The target is a DUF952 domain-containing protein from the Terrabacteria group.

Target sequence: MSVATGPAADERVTYLHLVPEPVWRANQREEYFPEAFDREGFIHCTIGDAELIAAANRFYVEDPRSFLVLTLDPARITSPVTIEDPRSVFPHIFGPLNRDAVIGTRRMSRDAGGTFLSIEPAGPMEQ

Starting binder: MSPRLRRIIRLLRAWFRARGYRLRVEGDRVYLSPIPNEGPGVELTEAQLERMAAYVRRLEARQ

A model of the two together, with the target as the first chain:
């Protein structure tokens, strides 16, 4: 049973953020802003792998870069967050993402046409 | 509210409005919500406002 009021209960709800691998690796600052932040004014997240895969296919099919999936602990995020969508699966972060909120990194798999298929472990090169 | 915070709010209000968000002040508290959403939005602390203002100033300096 998950208890929403305890720290352990909140550890089961994580946010996911999709980032091109070169962007993530080039950013060595403690605070991260995604490429679209200047245009959008927030960092886009999802709750759940299926929602992230759907968003990737809606917005990023034409982008040939390799994509990482950052797993975020909401309790560690220092910028304000809203979840205003009716399904409560699209958190928006209004400010930079502090790197210590990232508790895991995975990788998107794609087919030859660029369609995003699944989220896979990052593998041995990254922990 | 300090004069510095008032200047930060003025900067961010313009910046967020261009991106479809309203920055609203109620007493000593500052809220951000999407336009035309009339809900309460999210509260921004002074520290969060300062971090956003620093970012926006860096962007504007690159222009």
């Amino acid at each position: 049973m998950s208890v929403a009021t305890g720290p352990a209960a909140d550890e089961r709800v994580t946010y996911l953020h999709l980032v091109p691998e070169p962007v993530w690796r080039a950013n060595q600052r403690e605070e991260y802003f995604p490429e679209a932040f200047d245009r959008e004014g927030f960092i886009h997240c999802t709750i759940g792998d299926a929602e992230l895969i759907a968003a990737a296919n809606r917005f990023y099919v034409e982008d040939p870069r390799s994509f990482l999936v950052l797993t975020l602990d909401p309790a560690r995020i220092t910028s304000p967050v809203t979840i205003e969508d009716p399904r409560s699966v699209f958190p928006h972060i209004f400010g930079p993402l502090n790197r210590d909120a990232v508790i895991g990194t995975r990788r998107m798999s794609r087919d030859a046409g660029g369609t995003f298929l699944s989220i896979e472990p990052a593998g041995p090169m990254e922990q | 509210m300090s004069p510095r915070l008032r200047r930060i709010i003025r900067l961010l209000r313009a910046w967020f409005r261009a991106r479809g968000y309203r920055l609203r002040v109620e007493g000593d508290r500052v809220y951000l919500s999407p336009i035309p959403n009339e809900g309460p939005g999210v509260e921004l602390t002074e520290a969060q406002l300062e971090r956003m203002a620093a970012y926006v100033r860096r962007l504007e300096a690159r222009q």

Every structure and every effect on binding described here is a computer prediction, not a measurement.

The first variant makes three mutations in the starting binder: Leu32Ala, Asn37Asp and Tyr55Arg. Leu32, on strand 2, rests against target Phe94, and Tyr55, on helix 2, against target Phe33 and Phe37, while Asn37 is a loop residue with no lasting contact. Predicted affinity decreases sharply, and the binder cannot be placed reliably on the target. Weakening two hydrophobic contacts at once is a plausible cause. The starting design remains the current lead, the design on which the next variant is built.

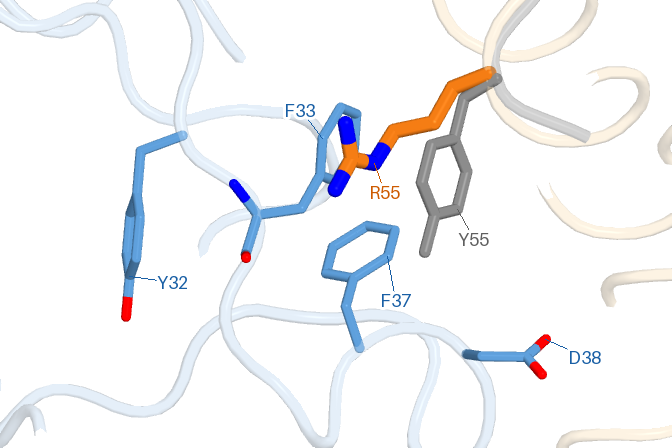
Tyr55Arg laid onto the starting pose near target Phe33, Phe37 and Asp38, with the old side chain gray, the new one orange and target residues blue. These views use one predicted model apiece and draw its polar contacts as dashes; the text follows the consensus of the predictions, so the two can differ.

Next come Gln48Glu, Tyr55Glu and Arg58Gly, all on helix 2. Gln48 hydrogen-bonds to the backbone of target Thr78 and touches target Pro80, Tyr55 covers the two phenylalanines, and Arg58 lies near the like charge of target Arg29. There is a large decrease in predicted affinity, with no dependable pose. Any relief of charge repulsion is probably outweighed by losing an aromatic ring and a hydrogen-bond donor, and by putting flexible glycine in a helix.

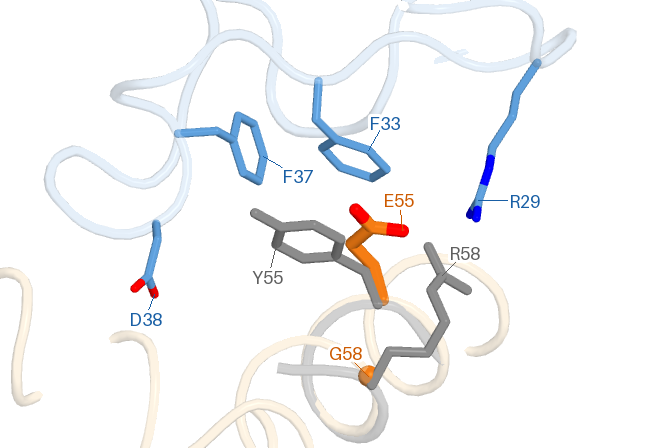
Tyr55Glu and Arg58Gly laid onto the starting pose, with target Arg29, Phe33, Phe37 and Asp38.

Met52Val shortens a helix 2 side chain that lies against target Phe37 and Gly95. Predicted affinity increases, and this variant becomes the current lead. Valine only grazes target Phe37, Phe94, Gly95 and Pro96, while binder Phe16 gains a contact with target Gly41. A compact hydrophobic residue may let the surrounding surfaces settle together more easily.

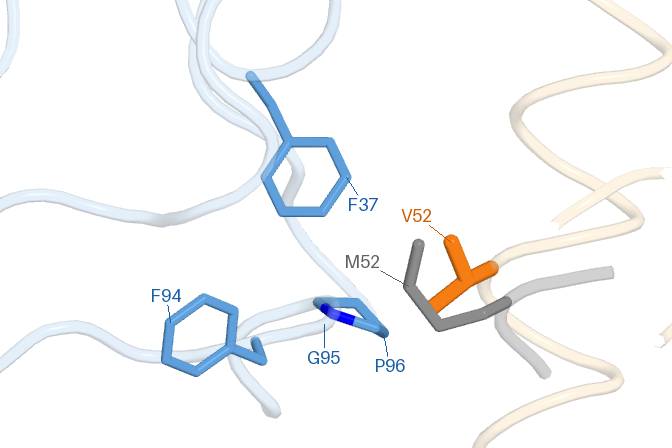
Met52Val among target Phe37, Phe94, Gly95 and Pro96.

Arg19Leu, Tyr21His and Glu43Arg are tried together. Arg19, on helix 1, hydrogen-bonds to the backbone of target Asp38 and lies along target Arg39 and Glu40. Tyr21, on strand 1, meets target Phe42 and Phe94, and Glu43, on strand 3, brushes target Pro80. Predicted affinity decreases steeply, leaving the binding mode uncertain. Leucine cannot supply arginine's hydrogen bond, but the three effects cannot be separated.

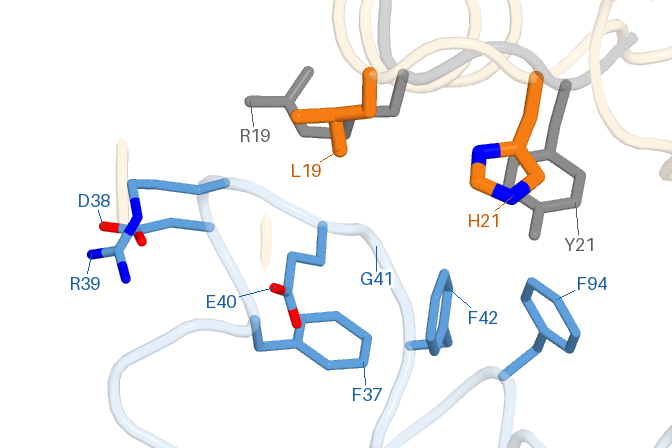
Arg19Leu and Tyr21His beside target Asp38, Arg39, Glu40, Phe42 and Phe94.

Val52Trp puts the largest side chain where valine lightly touches target Phe37 and the stretch from Phe94 to Pro96. The result is a large decrease in predicted affinity and no trustworthy pose. The space that accepts methionine and prefers valine is probably too tight for a rigid double ring.

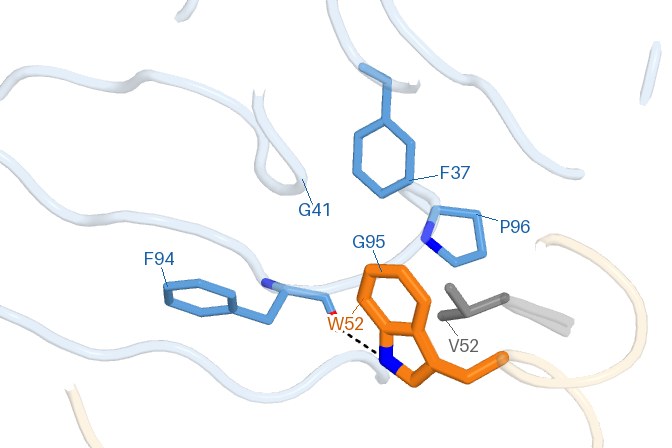
Val52Trp with target Phe37, Gly41, Phe94, Gly95 and Pro96.

On helix 1, Trp15Val replaces a ring that lies across target Phe37, Asp38 and Gly41. Predicted affinity decreases greatly, and no clear complex emerges. Glycine has no side chain, so it leaves the target backbone open to a broad, flat partner. Valine is likely too short to cover that surface.

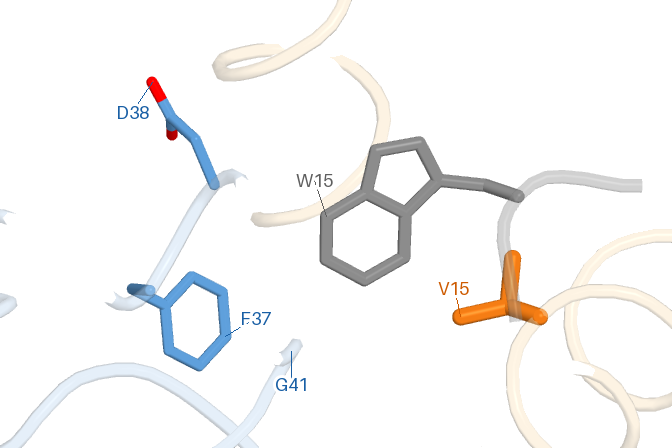
Trp15Val facing target Phe37, Asp38 and Gly41.

Trp15Tyr offers the same three target residues a different aromatic ring. Here too predicted affinity decreases sharply, and the pose is unreliable. Aromatic character alone is apparently not enough: the site seems to need the size and shape of tryptophan, which stays in the current lead.

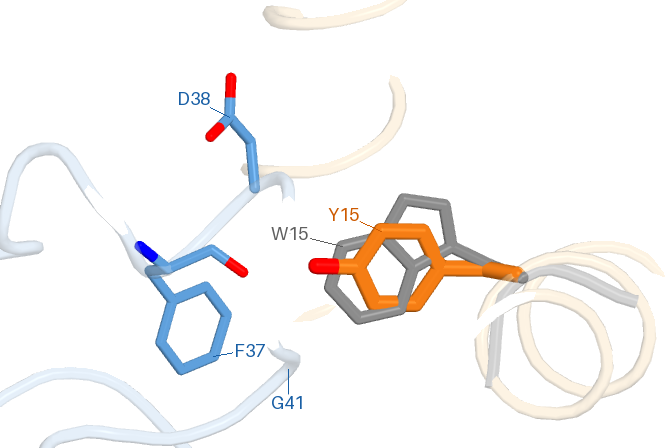
Trp15Tyr laid onto the current lead's pose, with target Phe37, Asp38 and Gly41.

Arg19Met changes only the residue that hydrogen-bonds to the backbone of target Asp38. A steep decrease in predicted affinity follows, with no settled binding position. Methionine keeps much of arginine's length and flexibility, so the loss points to the charged, hydrogen-bonding tip, which suits a target loop carrying Asp38 and Glu40.

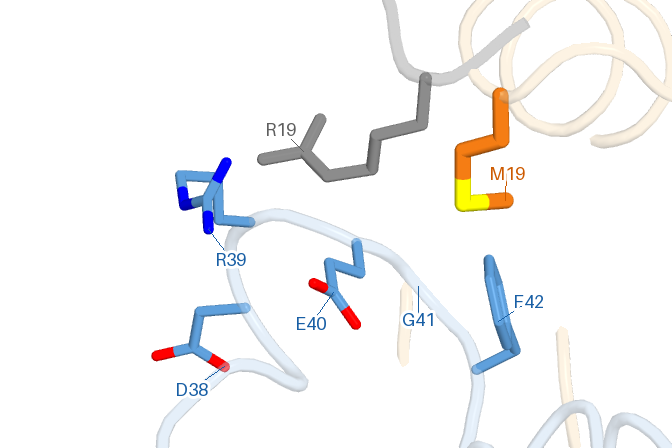
Arg19Met beside the target segment from Asp38 to Phe42.

Another variant combines Arg19Leu with Pro34Ala and Glu43Lys. Arg19 holds the target's Asp38 loop, whereas Pro34, on strand 2, only skims target Glu84, and Glu43 only skims target Pro80. Predicted affinity decreases heavily and the binder's placement becomes doubtful. Given the methionine result, losing arginine could be sufficient, although the other mutations may contribute.

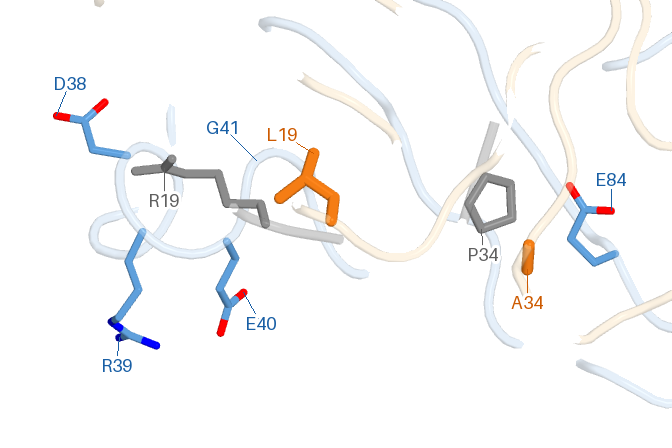
Arg19Leu and Pro34Ala with target Asp38, Arg39, Glu40 and Glu84.

Arg51Leu alters a helix 2 residue that forms a salt bridge with target Glu31 and leans on target Pro96. Predicted affinity decreases by a wide margin, without a credible pose. Leucine could in principle still touch a proline, but it cannot pair with a carboxylate, so the salt bridge is the likely loss.

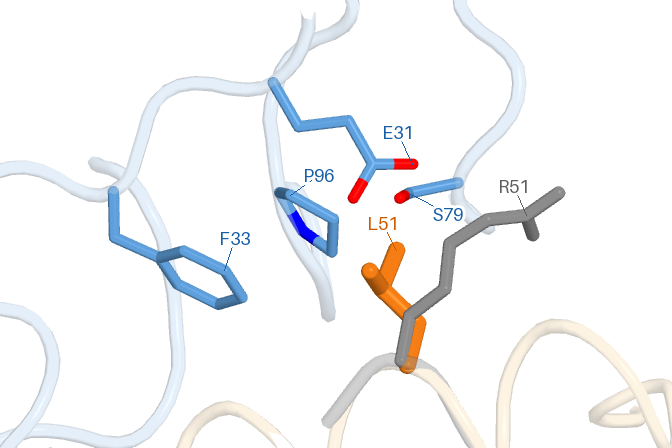
Arg51Leu laid onto the current lead's pose, with target Glu31, Phe33, Ser79 and Pro96.

The next mutations are Tyr21Val, Glu43Lys and Gln48Phe. Tyr21 contacts target Phe42 and Phe94, Glu43 lies at the edge of target Pro80, and Gln48 touches that proline while bonding to the backbone of target Thr78. Predicted affinity decreases strongly, and no pose is well supported. Phenylalanine cannot make the hydrogen bond and valine has little reach, so either might be responsible.

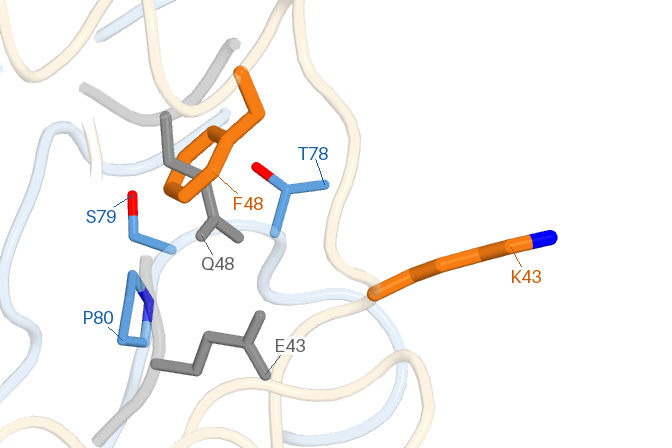
Gln48Phe and Glu43Lys near target Thr78, Ser79 and Pro80.

Arg19Glu reverses the charge of the side chain that meets target Asp38, Arg39 and Glu40. The decrease in predicted affinity is large, and the complex is poorly defined. Glutamate cannot donate the hydrogen bond and is probably repelled by the two acidic residues, despite the target arginine between them.

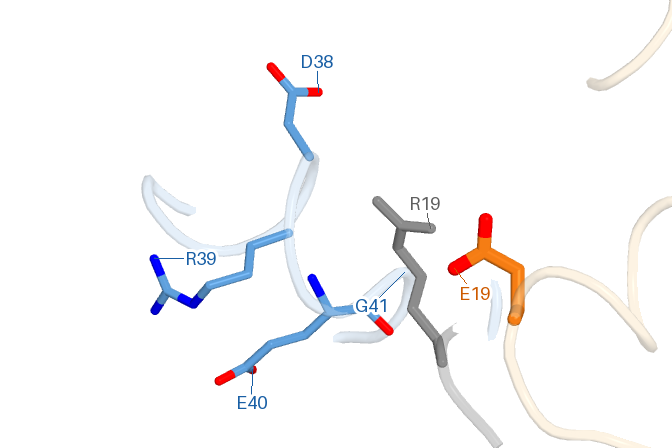
Arg19Glu next to target Asp38, Arg39, Glu40 and Gly41.

Tyr21Ser, Glu43Val and Val52Gln form one variant. Tyr21 sits against target Phe42 and Phe94, Glu43 brushes target Pro80, and Val52 lightly meets target Phe37 and its hydrophobic surroundings. Predicted affinity decreases sharply, with no convincing placement. Serine gives up a ring's worth of contact and glutamine brings a polar amide into a nonpolar site, though neither is tested alone.

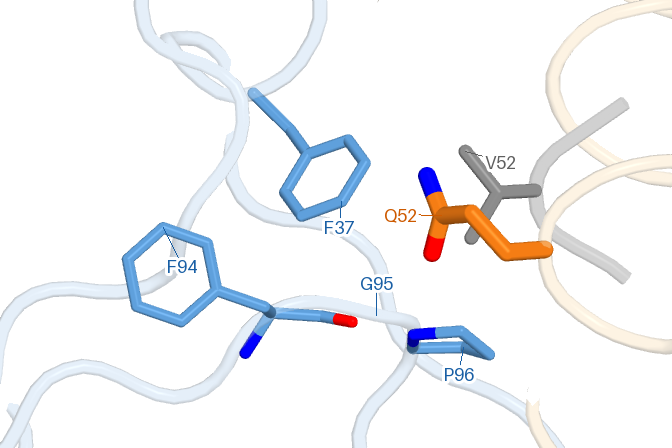
Val52Gln among target Phe37, Phe94, Gly95 and Pro96.

Arg19His, Arg51Lys and Leu59Phe change the arginine at target Asp38, the arginine paired with target Glu31, and a helix 2 leucine that also touches Asp38. Predicted affinity shows a large decrease, and the pose is again uncertain. Histidine is shorter than arginine and mostly uncharged, which may be enough to explain this. The variant therefore cannot tell us whether lysine would serve at position 51.

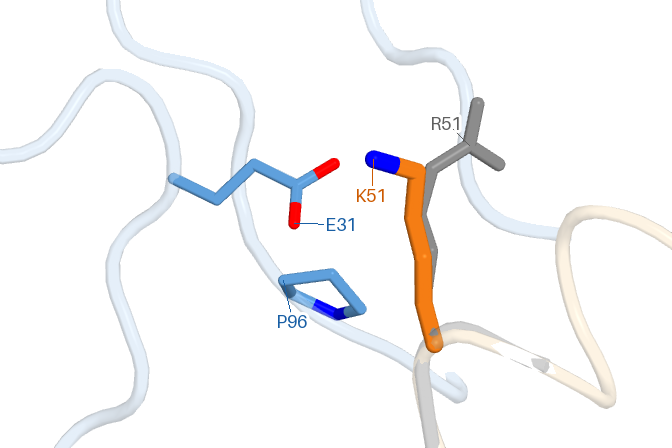
Arg51Lys laid onto the current lead's pose, with target Glu31 and Pro96.

Pro34Tyr places an aromatic ring where proline makes only glancing contact with target Glu84. Predicted affinity decreases greatly, and the binder finds no reliable position. So slight a contact does not explain the loss. Proline may help shape the end of strand 2, or tyrosine may simply be too bulky.

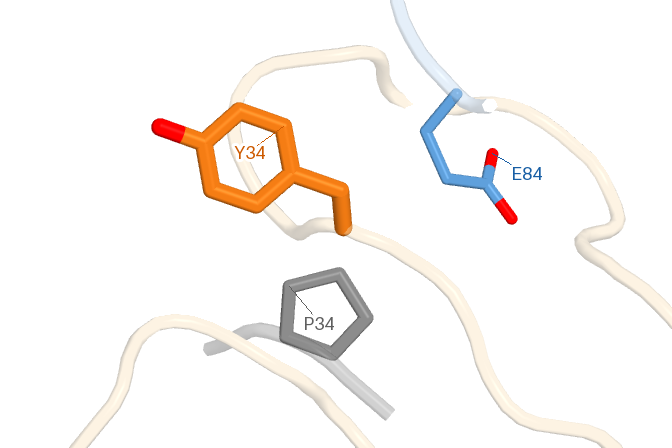
Pro34Tyr near target Glu84.

Arg19Glu returns, now with Leu32Ala and Tyr55Leu. The original residues contact the target at Asp38 to Glu40, at Phe94, and at Phe33 and Phe37, respectively. Predicted affinity decreases steeply, with no dependable pose. Arg19Glu does this on its own, so little is learned about the other two mutations, and the Met52Val design remains the current lead.

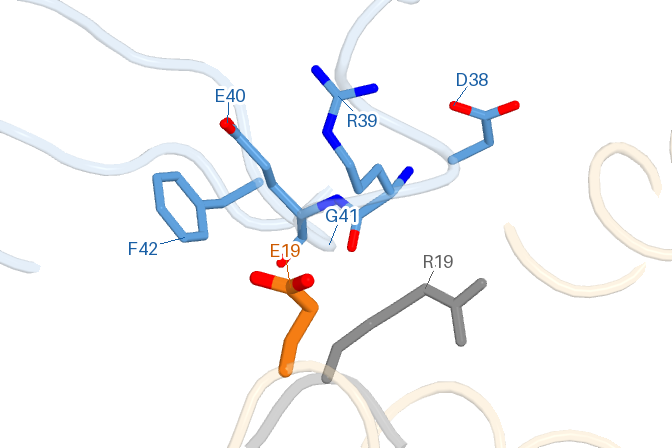
Arg19Glu laid onto the current lead's pose, beside target Asp38 to Phe42.

Tyr21Arg puts a long, positively charged side chain in place of the ring that touches target Phe42 and Phe94. Predicted affinity increases greatly, making this the current lead. Arg21 keeps the Phe94 contact and forms a salt bridge with target Glu84, while binder Tyr55 gains a hydrogen bond to the backbone of target Asp38. Arginine probably suits the site because it can lie against an aromatic ring and also reach a carboxylate. The histidine, valine and serine tried here in combinations lack that pairing of length and charge.

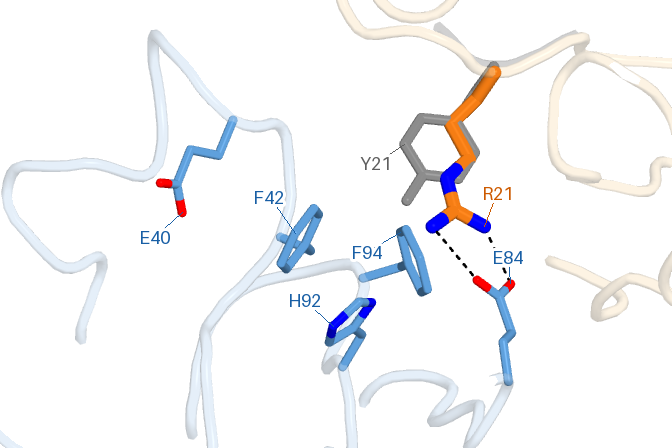
Tyr21Arg with target Glu40, Phe42, Glu84, His92 and Phe94.

Pro40Leu, Gly41Ala and Leu44Phe are then added. Binder Pro40 and Gly41 are loop residues without persistent target contacts, and Leu44, on strand 3, rests on target Pro80. With these, predicted affinity increases, and all three pass into the current lead. Phe44 spans target Pro80 and Phe94, Leu40 lies against target Glu84, and Ala41 makes no regular contact. Binder Arg58 is also no longer close to target Arg29. More buried surface and less repulsion could both help, but no single mutation can take the credit.

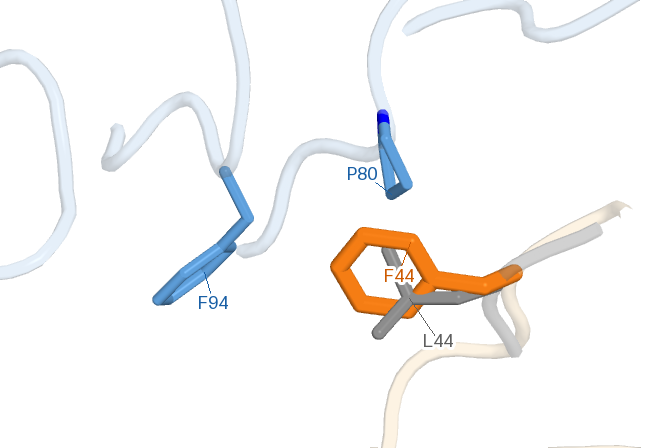
Leu44Phe with target Pro80 and Phe94.

Pro36Glu changes a binder loop residue that has no consistent contact with the target. Predicted affinity is essentially unchanged, and the mutation is not kept. Glu36 likewise stays clear of the target, which probably explains the tolerance. Elsewhere, binder Phe16 picks up a contact with target Gly41, and binder Tyr55 loses some of its contact with target Asp38.

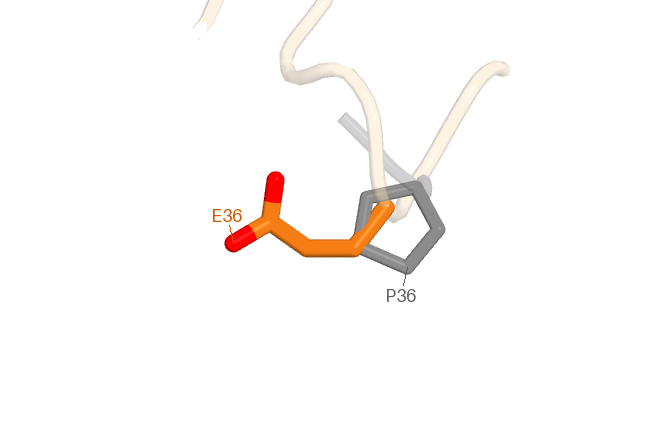
Pro36Glu, with no target residue close enough to be drawn.

The best design overall carries Tyr21Arg, Pro40Leu, Gly41Ala, Leu44Phe and Met52Val. Its predicted affinity is far higher than the starting binder's, and its interface is modelled with confidence.

Final binder: MSPRLRRIIRLLRAWFRARGRRLRVEGDRVYLSPIPNEGLAVEFTEAQLERVAAYVRRLEARQ

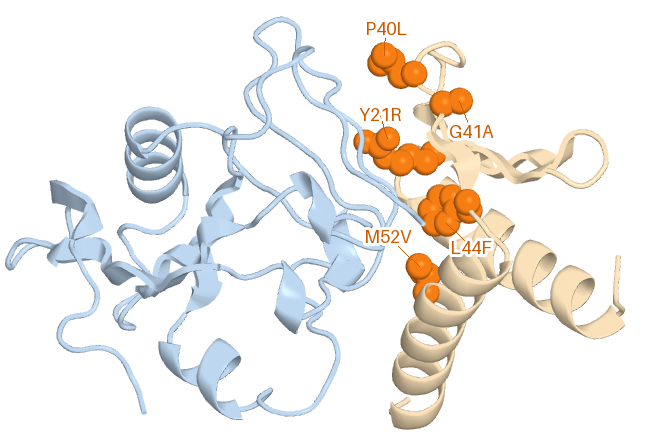
The final complex, with the target pale blue, the binder pale orange and the side chains that differ from the start as orange spheres.

For this target, the predictions favor a hydrophobic center surrounded by well-placed positive charges. Binder Arg19, Arg21 and Arg51 pair with target Asp38, Glu84 and Glu31, respectively, in the final model, and Arg19 also hydrogen-bonds to the Asp38 backbone. Single mutations support arginine at each of these positions. They also support tryptophan at binder position 15, over target Phe37 and Gly41, and a small hydrophobic residue at position 52.

Other preferences rest on modelled contacts and combined mutations, so they are less certain. Binder Leu32 and Phe44 cover target Phe94, and Val42 and Phe44 cover target Pro80. Binder Gln48 bonds to the backbone of target Thr78, Tyr55 joins the target's Phe33, Phe37 and Asp38, and Leu40 and Leu59 add contact with target Glu84 and Asp38.

The predictions argue against shrinking binder Trp15, removing the charge at position 19 or 51, and putting a bulky ring at position 34 or 52, even though the proline and valine there make only light contact with the target.